The target was a DUF1493 family protein, or possibly one domain of it.

Target sequence: MSRISLATATPTTSLALVKFLHQRLGLSLSAAQGYLRRGAEGFFYSAKLFHNDHVQREQELRDILAFFNSAQVPLLIVETDPDEEWNGVAPEPLQDCTMPQEHLFNLLQAHEEGYQ

Starting nanobody, numbered sequentially along the chain: EVQLVESGGGLVQPGGSLRLSCAASGVTLSIYESGWFRQAPGKGREFVATHSVYKGRVRTNYADSVKGRFTISRDNAGNSVYLQMNSLRAEDTAVYYCLFLLYGPSNPYALDPYWGQGTQVTVSS

Modelled complex:
Amino acid sequence: MSRISLATATPTTSLALVKFLHQRLGLSLSAAQGYLRRGAEGFFYSAKLFHNDHVQREQELRDILAFFNSAQVPLLIVETDPDEEWNGVAPEPLQDCTMPQEHLFNLLQAHEEGYQ
Amino acid sequence: EVQLVESGGGLVQPGGSLRLSCAASGVTLSIYESGWFRQAPGKGREFVATHSVYKGRVRTNYADSVKGRFTISRDNAGNSVYLQMNSLRAEDTAVYYCLFLLYGPSNPYALDPYWGQGTQVTVSS
Repeated sequence: MSRISLATATPTTSLALVKFLHQRLGLSLSAAQGYLRRGAEGFFYSAKLFHNDHVQREQELRDILAFFNSAQVPLLIVETDPDEEWNGVAPEPLQDCTMPQEHLFNLLQAHEEGYQ
Repeated sequence: EVQLVESGGGLVQPGGSLRLSCAASGVTLSIYESGWFRQAPGKGREFVATHSVYKGRVRTNYADSVKGRFTISRDNAGNSVYLQMNSLRAEDTAVYYCLFLLYGPSNPYALDPYWGQGTQVTVSS
């Protein structure tokens, strides 16, 4: 398993999302707004799974998926090699590195069951 | 119904090696991810190593504590995953569980988890 990076699929101006990113992820209000305005180019979250902090990171991902699902705002989810540096730009072609929300959700659920 | 059988555990001295095997019952399965988790007495289950294939990309991941000592591999002809454990230490003592995440038969994004029953690894003088 790999580095997971998140952006909104399209630009958004949702105040609720700005507040969520600020409160849950610690982004400044202006940074959160900036990421959301950039849509698919505004990656507001990136983390390696299966690292020393994986329990924390998996919980952050579950919280983000739940909030964005309830707000009905589609995410762009990019999976990349964990050994490569993340520079905020998805590899091309984009469709080779994307992952559907259902796939990521089911993966996280399976891992949560295993951690007991 | 898919069932997993782990084998290869046992008692070994520090610095020794073991090879764990996990075989899934049945014929050819569509496997997204296979891997190993472990649980020491009085602790939660923790990640050890995974092997996954997604959109033609093969990825392996290791917990920092085992990287460079353990190697995960898979038998593509069968439904088996292996963990080669070298330079074993007392802190590697645990019950080791294999995991398979299978693609759902009608929805490739529905991942079905299957856990083995566990195999004991004990590293002691």

Every structure here was predicted, and every verdict on binding was computed from those models rather than measured.

Round 1 combined R59P in the binder's CDR2 with A110M and L111W in CDR3. R59 had formed salt bridges with the target's E79 and D81, binder A110 had grazed target N106, and L111 had rested against the target's helical H103, N106 and L107. The predicted change in binding was a large decrease, so the starting design remained the current lead. The variant had no reliable docked position. Proline removes the positive charge and constrains the backbone, which made R59P a plausible cause, although the three mutations were not separated.

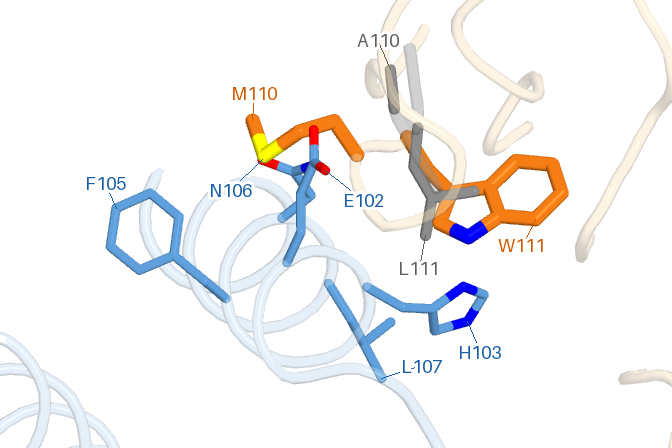
Binder L111W and A110M, overlaid on the earlier design's pose near target E102, H103, F105, N106 and L107, with old side chains gray, new ones orange and target residues blue. The close-ups each come from a single predicted structure, whose polar contacts are dashed; the discussion ignores those that don't recur across predictions.

Round 2 tried Y109D in CDR3. The tyrosine had lain against the target's P100, E102 and H103, with a backbone hydrogen bond to N106. The variant was modelled as a much tighter binder and became the current lead. Aspartate kept those contacts and added a hydrogen bond to target H103. A short polar group probably suited the histidine better than a bulky ring did, enough to outweigh the like charge of nearby target E102 and the loss of binder Y54's hydrogen bond to the target's T98 backbone.

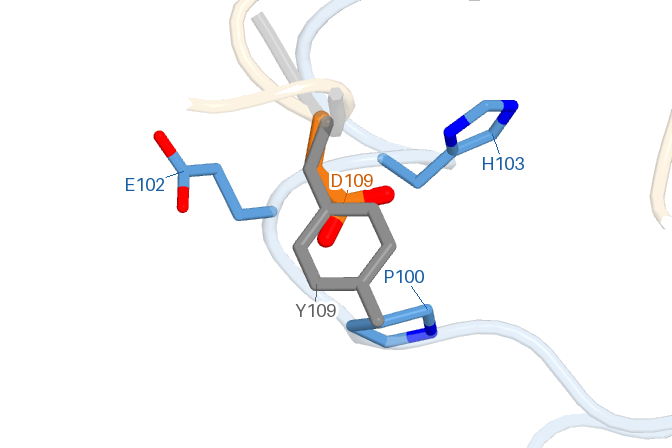
Binder Y109D beside target P100, E102 and H103.

Round 3 made E33A in CDR1 with L111W and P113S in CDR3. E33 had hydrogen-bonded to target H111, L111 had contacted target H103, N106 and L107, and P113 had leaned on target A110. One would expect this variant to bind more tightly than the current lead, and all three mutations were carried forward. W111 kept the leucine's partners, reached target A110 and hydrogen-bonded to target H103. S113 gained a hydrogen bond to target E113, while A33 settled against target M1. Broader coverage of the helix and new polar contacts may both have helped, but no single mutation could be credited. The result did suggest that L111W alone had not caused the drop in round 1.

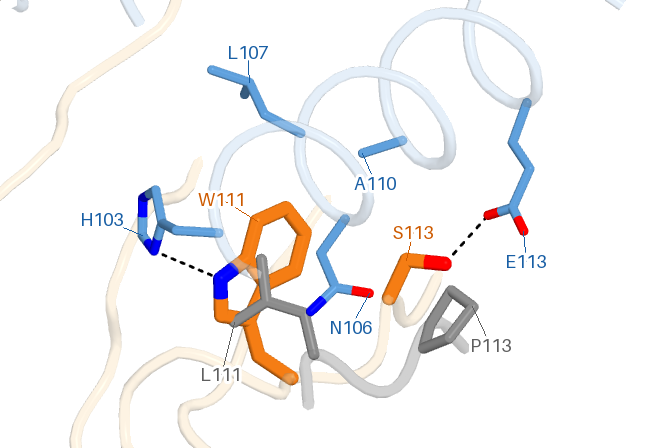
Binder L111W and P113S with target H103, N106, L107, A110 and E113.

Round 4 paired Y54T and R59N in CDR2. Y54 had packed against the target's M99 and H103. R59 had lain along the target's E79 and T80, bonding to the E79 backbone and pairing with the charges of E79 and D81. Versus the current lead, the pair was predicted to bind far worse and was dropped. No convincing complex emerged. Threonine probably could not cover the ring's footprint, and asparagine lacks arginine's reach and charge.

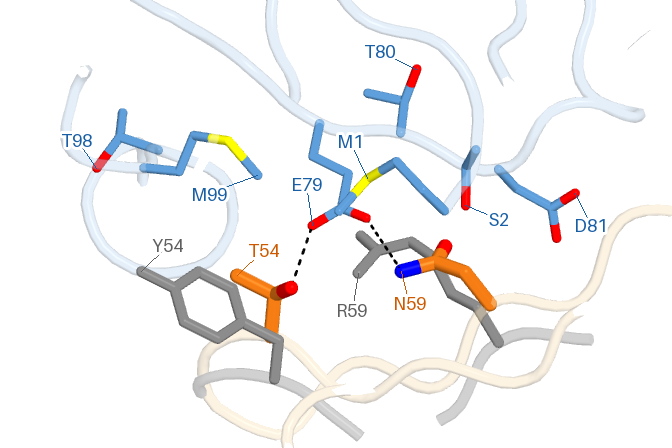
Binder R59N and Y54T near target M1, S2, E79, T80, D81, T98 and M99.

Round 5 tested Y54R and W111F, replacing the tyrosine on target M99 and H103 and the tryptophan that spanned target H103 to A110. The computed effect was a decrease in binding, and neither mutation was kept. R54 retained both packing partners and added a salt bridge to target E79 and a hydrogen bond to the T98 backbone. F111, however, lost the hydrogen bond to target H103 and the contact with A110, and the binder's framework residues F37 and F47 came away from target Y115. Those losses may have outweighed the new salt bridge, though arginine's own effect was not isolated.

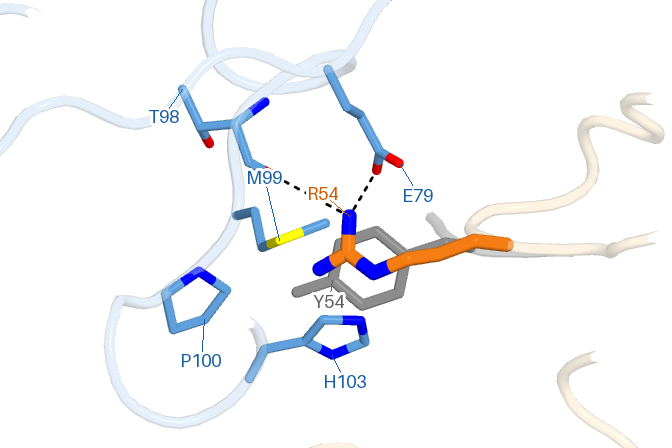
Binder Y54R among target E79, T98, M99, P100 and H103.

Round 6 changed the binder's Y103, a CDR3 residue with no consistent target contact, through Y103R. The model indicated much looser binding than for the current lead, which stayed in place. The variant could not be placed on the target with confidence. Direct contacts did not explain this, but the tyrosine may have supported the shape of the loop.

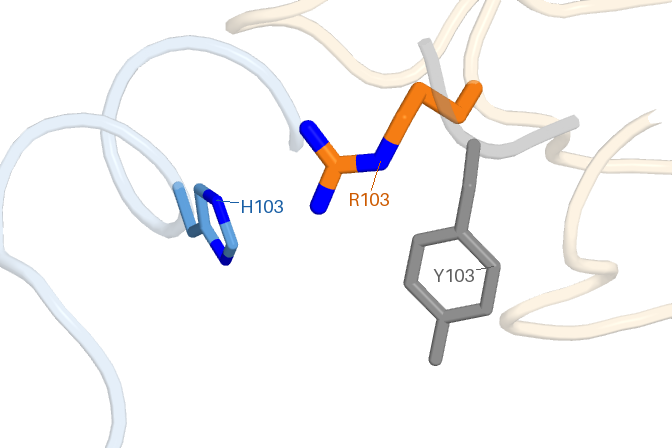
Binder Y103R near target H103.

Round 7 combined T50E and R59T in CDR2 with W111L. T50 had touched target M1, R59 had engaged target E79, T80 and D81, and W111 had covered the helix around target H103. One would expect the variant to bind far more weakly than the current lead, and it was discarded. E50 found a hydrogen bond to target H111, and T59 turned to target M1, leaving the acidic patch. L111 still touched target H103, N106 and L107 but gave up A110 and the hydrogen bond. The new contacts apparently could not make up for the lost salt bridges and reduced helix coverage.

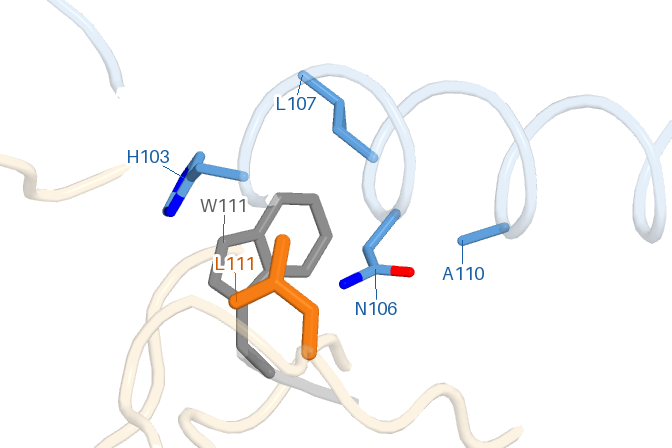
Binder W111L against target H103, N106, L107 and A110.

Round 8 made only Y54F, removing the hydroxyl from the ring that sat on target M99 and H103. Versus the current lead, it was predicted to bind much worse and was not retained. The prediction gave no dependable binding geometry. Because the ring was preserved, this pointed to a need for the polar tip, even though the current lead showed no steady hydrogen bond from it.

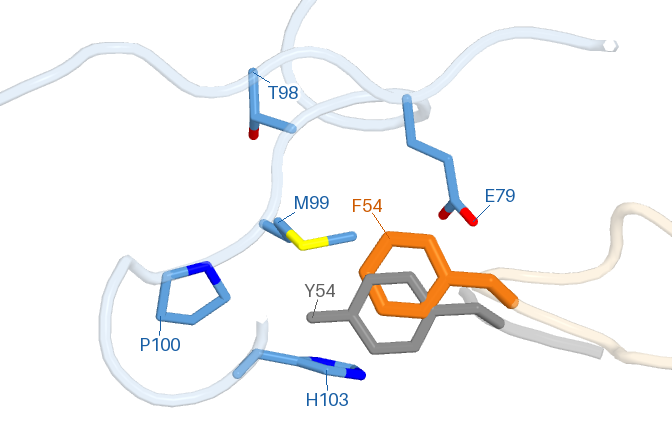
Binder Y54F with target E79, T98, M99, P100 and H103.

Round 9 joined R57Q in CDR2 with W111I. R57 had no persistent target contact at this stage, whereas W111 touched the target's H103, N106, L107 and A110. The predicted change in binding was a large decrease, leaving the current lead unchanged. Q57 made no lasting contact either, and I111 held only target H103 and L107. Binder F37 and F47 again lost target Y115. A small, branched side chain probably covered the helix poorly, although removing a positive charge near an acidic surface could also have mattered.

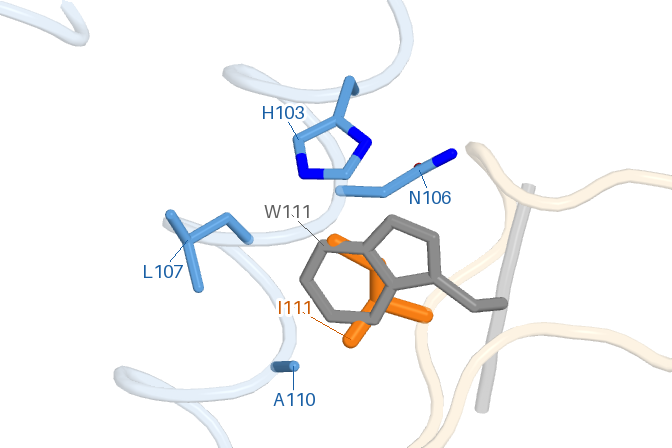
Binder W111I facing target H103, N106, L107 and A110.

Round 10 introduced I31T in CDR1 and A110G in CDR3. I31 had made no regular target contact, and binder A110 had only brushed target E102 and N106. The variant was modelled as a tighter binder and became the current lead, with both mutations kept. T31 stayed off the target and G110 touched it only lightly, so the gains appeared elsewhere. Binder Y32 hydrogen-bonded to target E79, while Y54 and the D109 backbone each hydrogen-bonded to target H103. Y32 gave up its packing on H103, and D109 its packing on target P100. Glycine's flexibility may have let CDR3 settle differently, but a contribution from T31 could not be excluded.

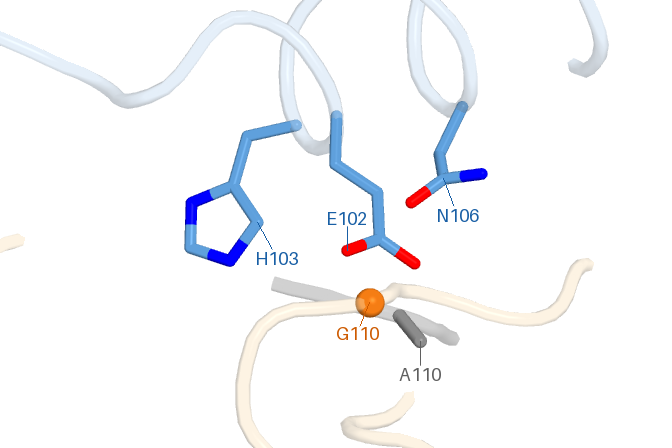
Binder A110G beside target E102, H103 and N106.

Round 11 tried Y54Q. The tyrosine now both packed on target M99 and H103 and hydrogen-bonded to the histidine. One would expect the glutamine variant to bind much more weakly than the current lead, so tyrosine stayed. No trustworthy complex was obtained. Together with Y54F, this suggested that neither a polar group nor a ring was enough alone.

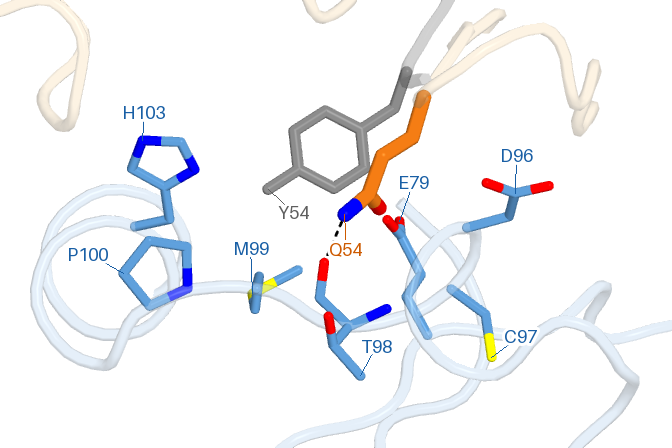
Binder Y54Q near target E79, D96, C97, T98, M99, P100 and H103.

Round 12 combined Y54K with L99I and L101F in CDR3. Y54 had held target M99 and H103, binder L99 had skimmed target M1, and L101 had packed on target A110. Versus the current lead, the combination was predicted to bind far worse and was set aside. Its position on the target was uncertain. Losing the tyrosine could have sufficed, though a larger residue at binder position 101 might also have crowded the helix.

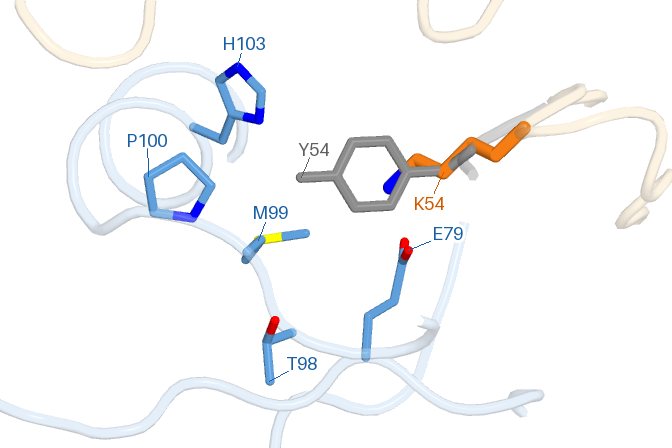
Binder Y54K, overlaid on the earlier design's pose, with target E79, T98, M99, P100 and H103.

Round 13 made Y32H in CDR1 and G110N in CDR3. Y32 had hydrogen-bonded to target E79, and G110 had sat lightly against target E102, H103 and N106. The computed effect was a large decrease in binding, and both were dropped. The model did not settle on a docked arrangement. Histidine may have been too short to reach E79, or asparagine too bulky for the glycine's place.

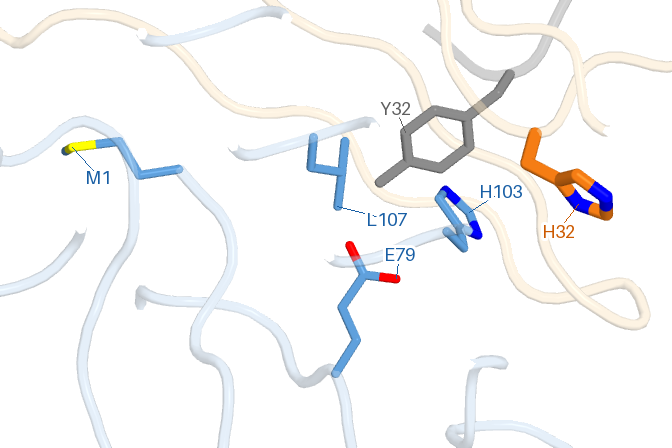
Binder Y32H near target M1, E79, H103 and L107.

Round 14 paired L101S and W111N. L101 had contacted target A110, while W111 packed on target H103 and N106 and made a backbone hydrogen bond to N106. The variant was modelled as far looser than the current lead and was not kept. It yielded no credible binding mode. Both mutations put small polar groups in place of hydrophobic ones, probably stripping away much of CDR3's packing on the helix.

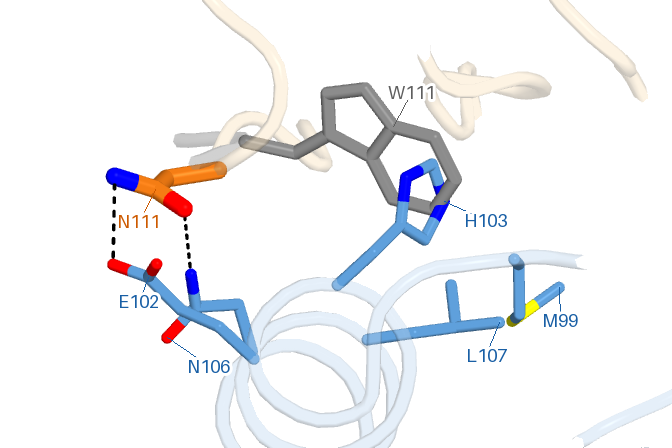
Binder W111N with target M99, E102, H103, N106 and L107.

Round 15 tested Y54K with Y103H. Y54 had packed on target M99 and bonded to target H103, which the binder's Y103 only grazed. One would expect this pair to bind far more weakly than the current lead, and it too was dropped. Docking was again unreliable. Lysine lacks the flat ring that seemed useful at position 54, but round 6 had shown that binder position 103 was also sensitive, so either could have been responsible.

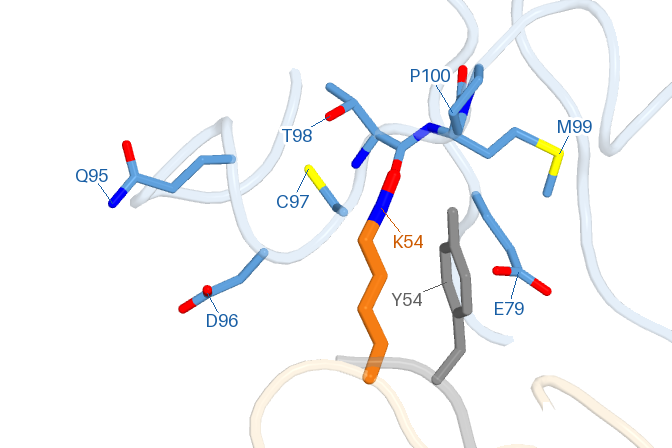
Binder Y54K near target E79, Q95, D96, C97, T98, M99 and P100.

Round 16 combined Y32N and R59N. Both original residues had engaged target E79, Y32 through a hydrogen bond and R59 through a salt bridge, a bond to its backbone and packing that extended to T80. Versus the current lead, the variant was predicted to bind much worse and was discarded. No well-defined complex resulted. The short, neutral asparagines probably left E79 without either partner.

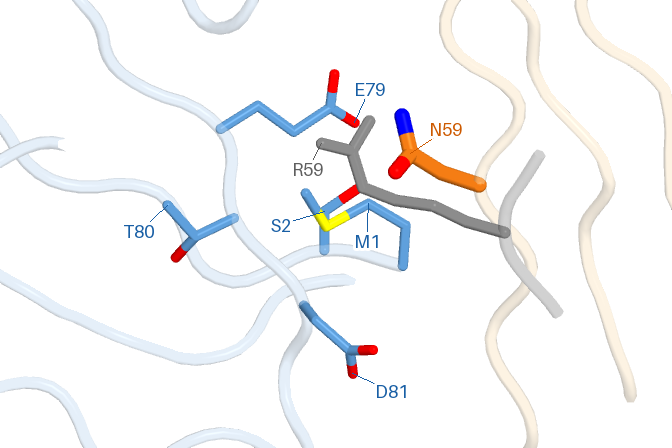
Binder R59N near target M1, S2, E79, T80 and D81.

Round 17 made L101W alone, at the CDR3 leucine resting on target A110. The predicted change in binding was a large decrease, so leucine stayed. The variant found no clear seat on the target. Tryptophan was probably too large for this spot against the helix.

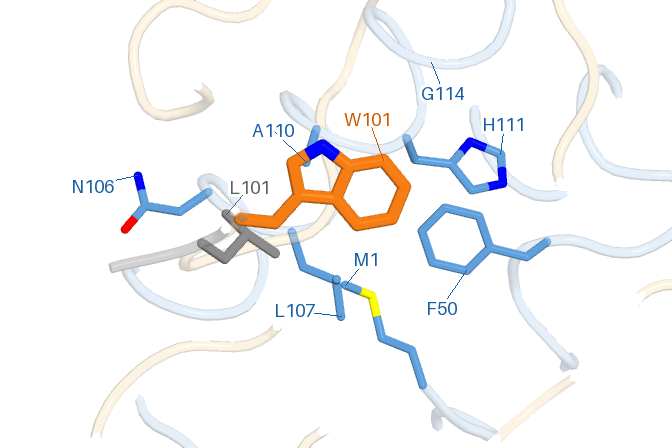
Binder L101W, overlaid on the earlier design's pose, with target M1, F50, N106, L107, A110, H111 and G114.

The best design overall was the one from round 10, carrying I31T, E33A, Y109D, A110G, L111W and P113S. It had a confidently modelled interface and was predicted to bind far better than the starting nanobody.

Final sequence: EVQLVESGGGLVQPGGSLRLSCAASGVTLSTYASGWFRQAPGKGREFVATHSVYKGRVRTNYADSVKGRFTISRDNAGNSVYLQMNSLRAEDTAVYYCLFLLYGPSNPDGWDSYWGQGTQVTVSS

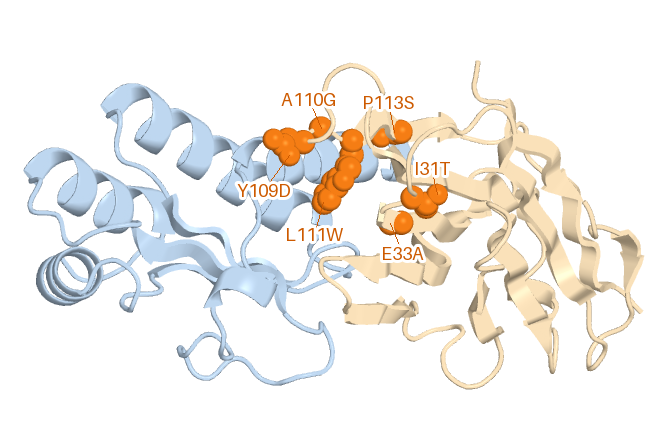
The final complex, with the target pale blue, the binder pale orange and side chains that differ from the start as orange spheres.

The predictions favored a binder that surrounded the target's H103 and covered its helix. That meant a small polar aspartate at binder position 109, tryptophan at 111 and a medium-sized leucine at 101, with glycine at 110 as part of a favorable pair. At binder position 54 they favored tyrosine, offering both a ring for target M99 and a hydroxyl for H103. Target E79 was best served by the long, positive R59 and the hydrogen bond from Y32. The binder's K55 bonded to target Q95 and T98, and its framework F37, R45, F47 and W115 covered target F50 and the stretch from E113 to Q116, though these were never mutated.

The models argued against replacing binder Y54, adding a bulky ring at 101, or assuming that binder Y103 was free to change because it hardly touched the target. Variants that removed the charge at 59 or shrank W111 also consistently lost predicted binding, although those mutations always came with others.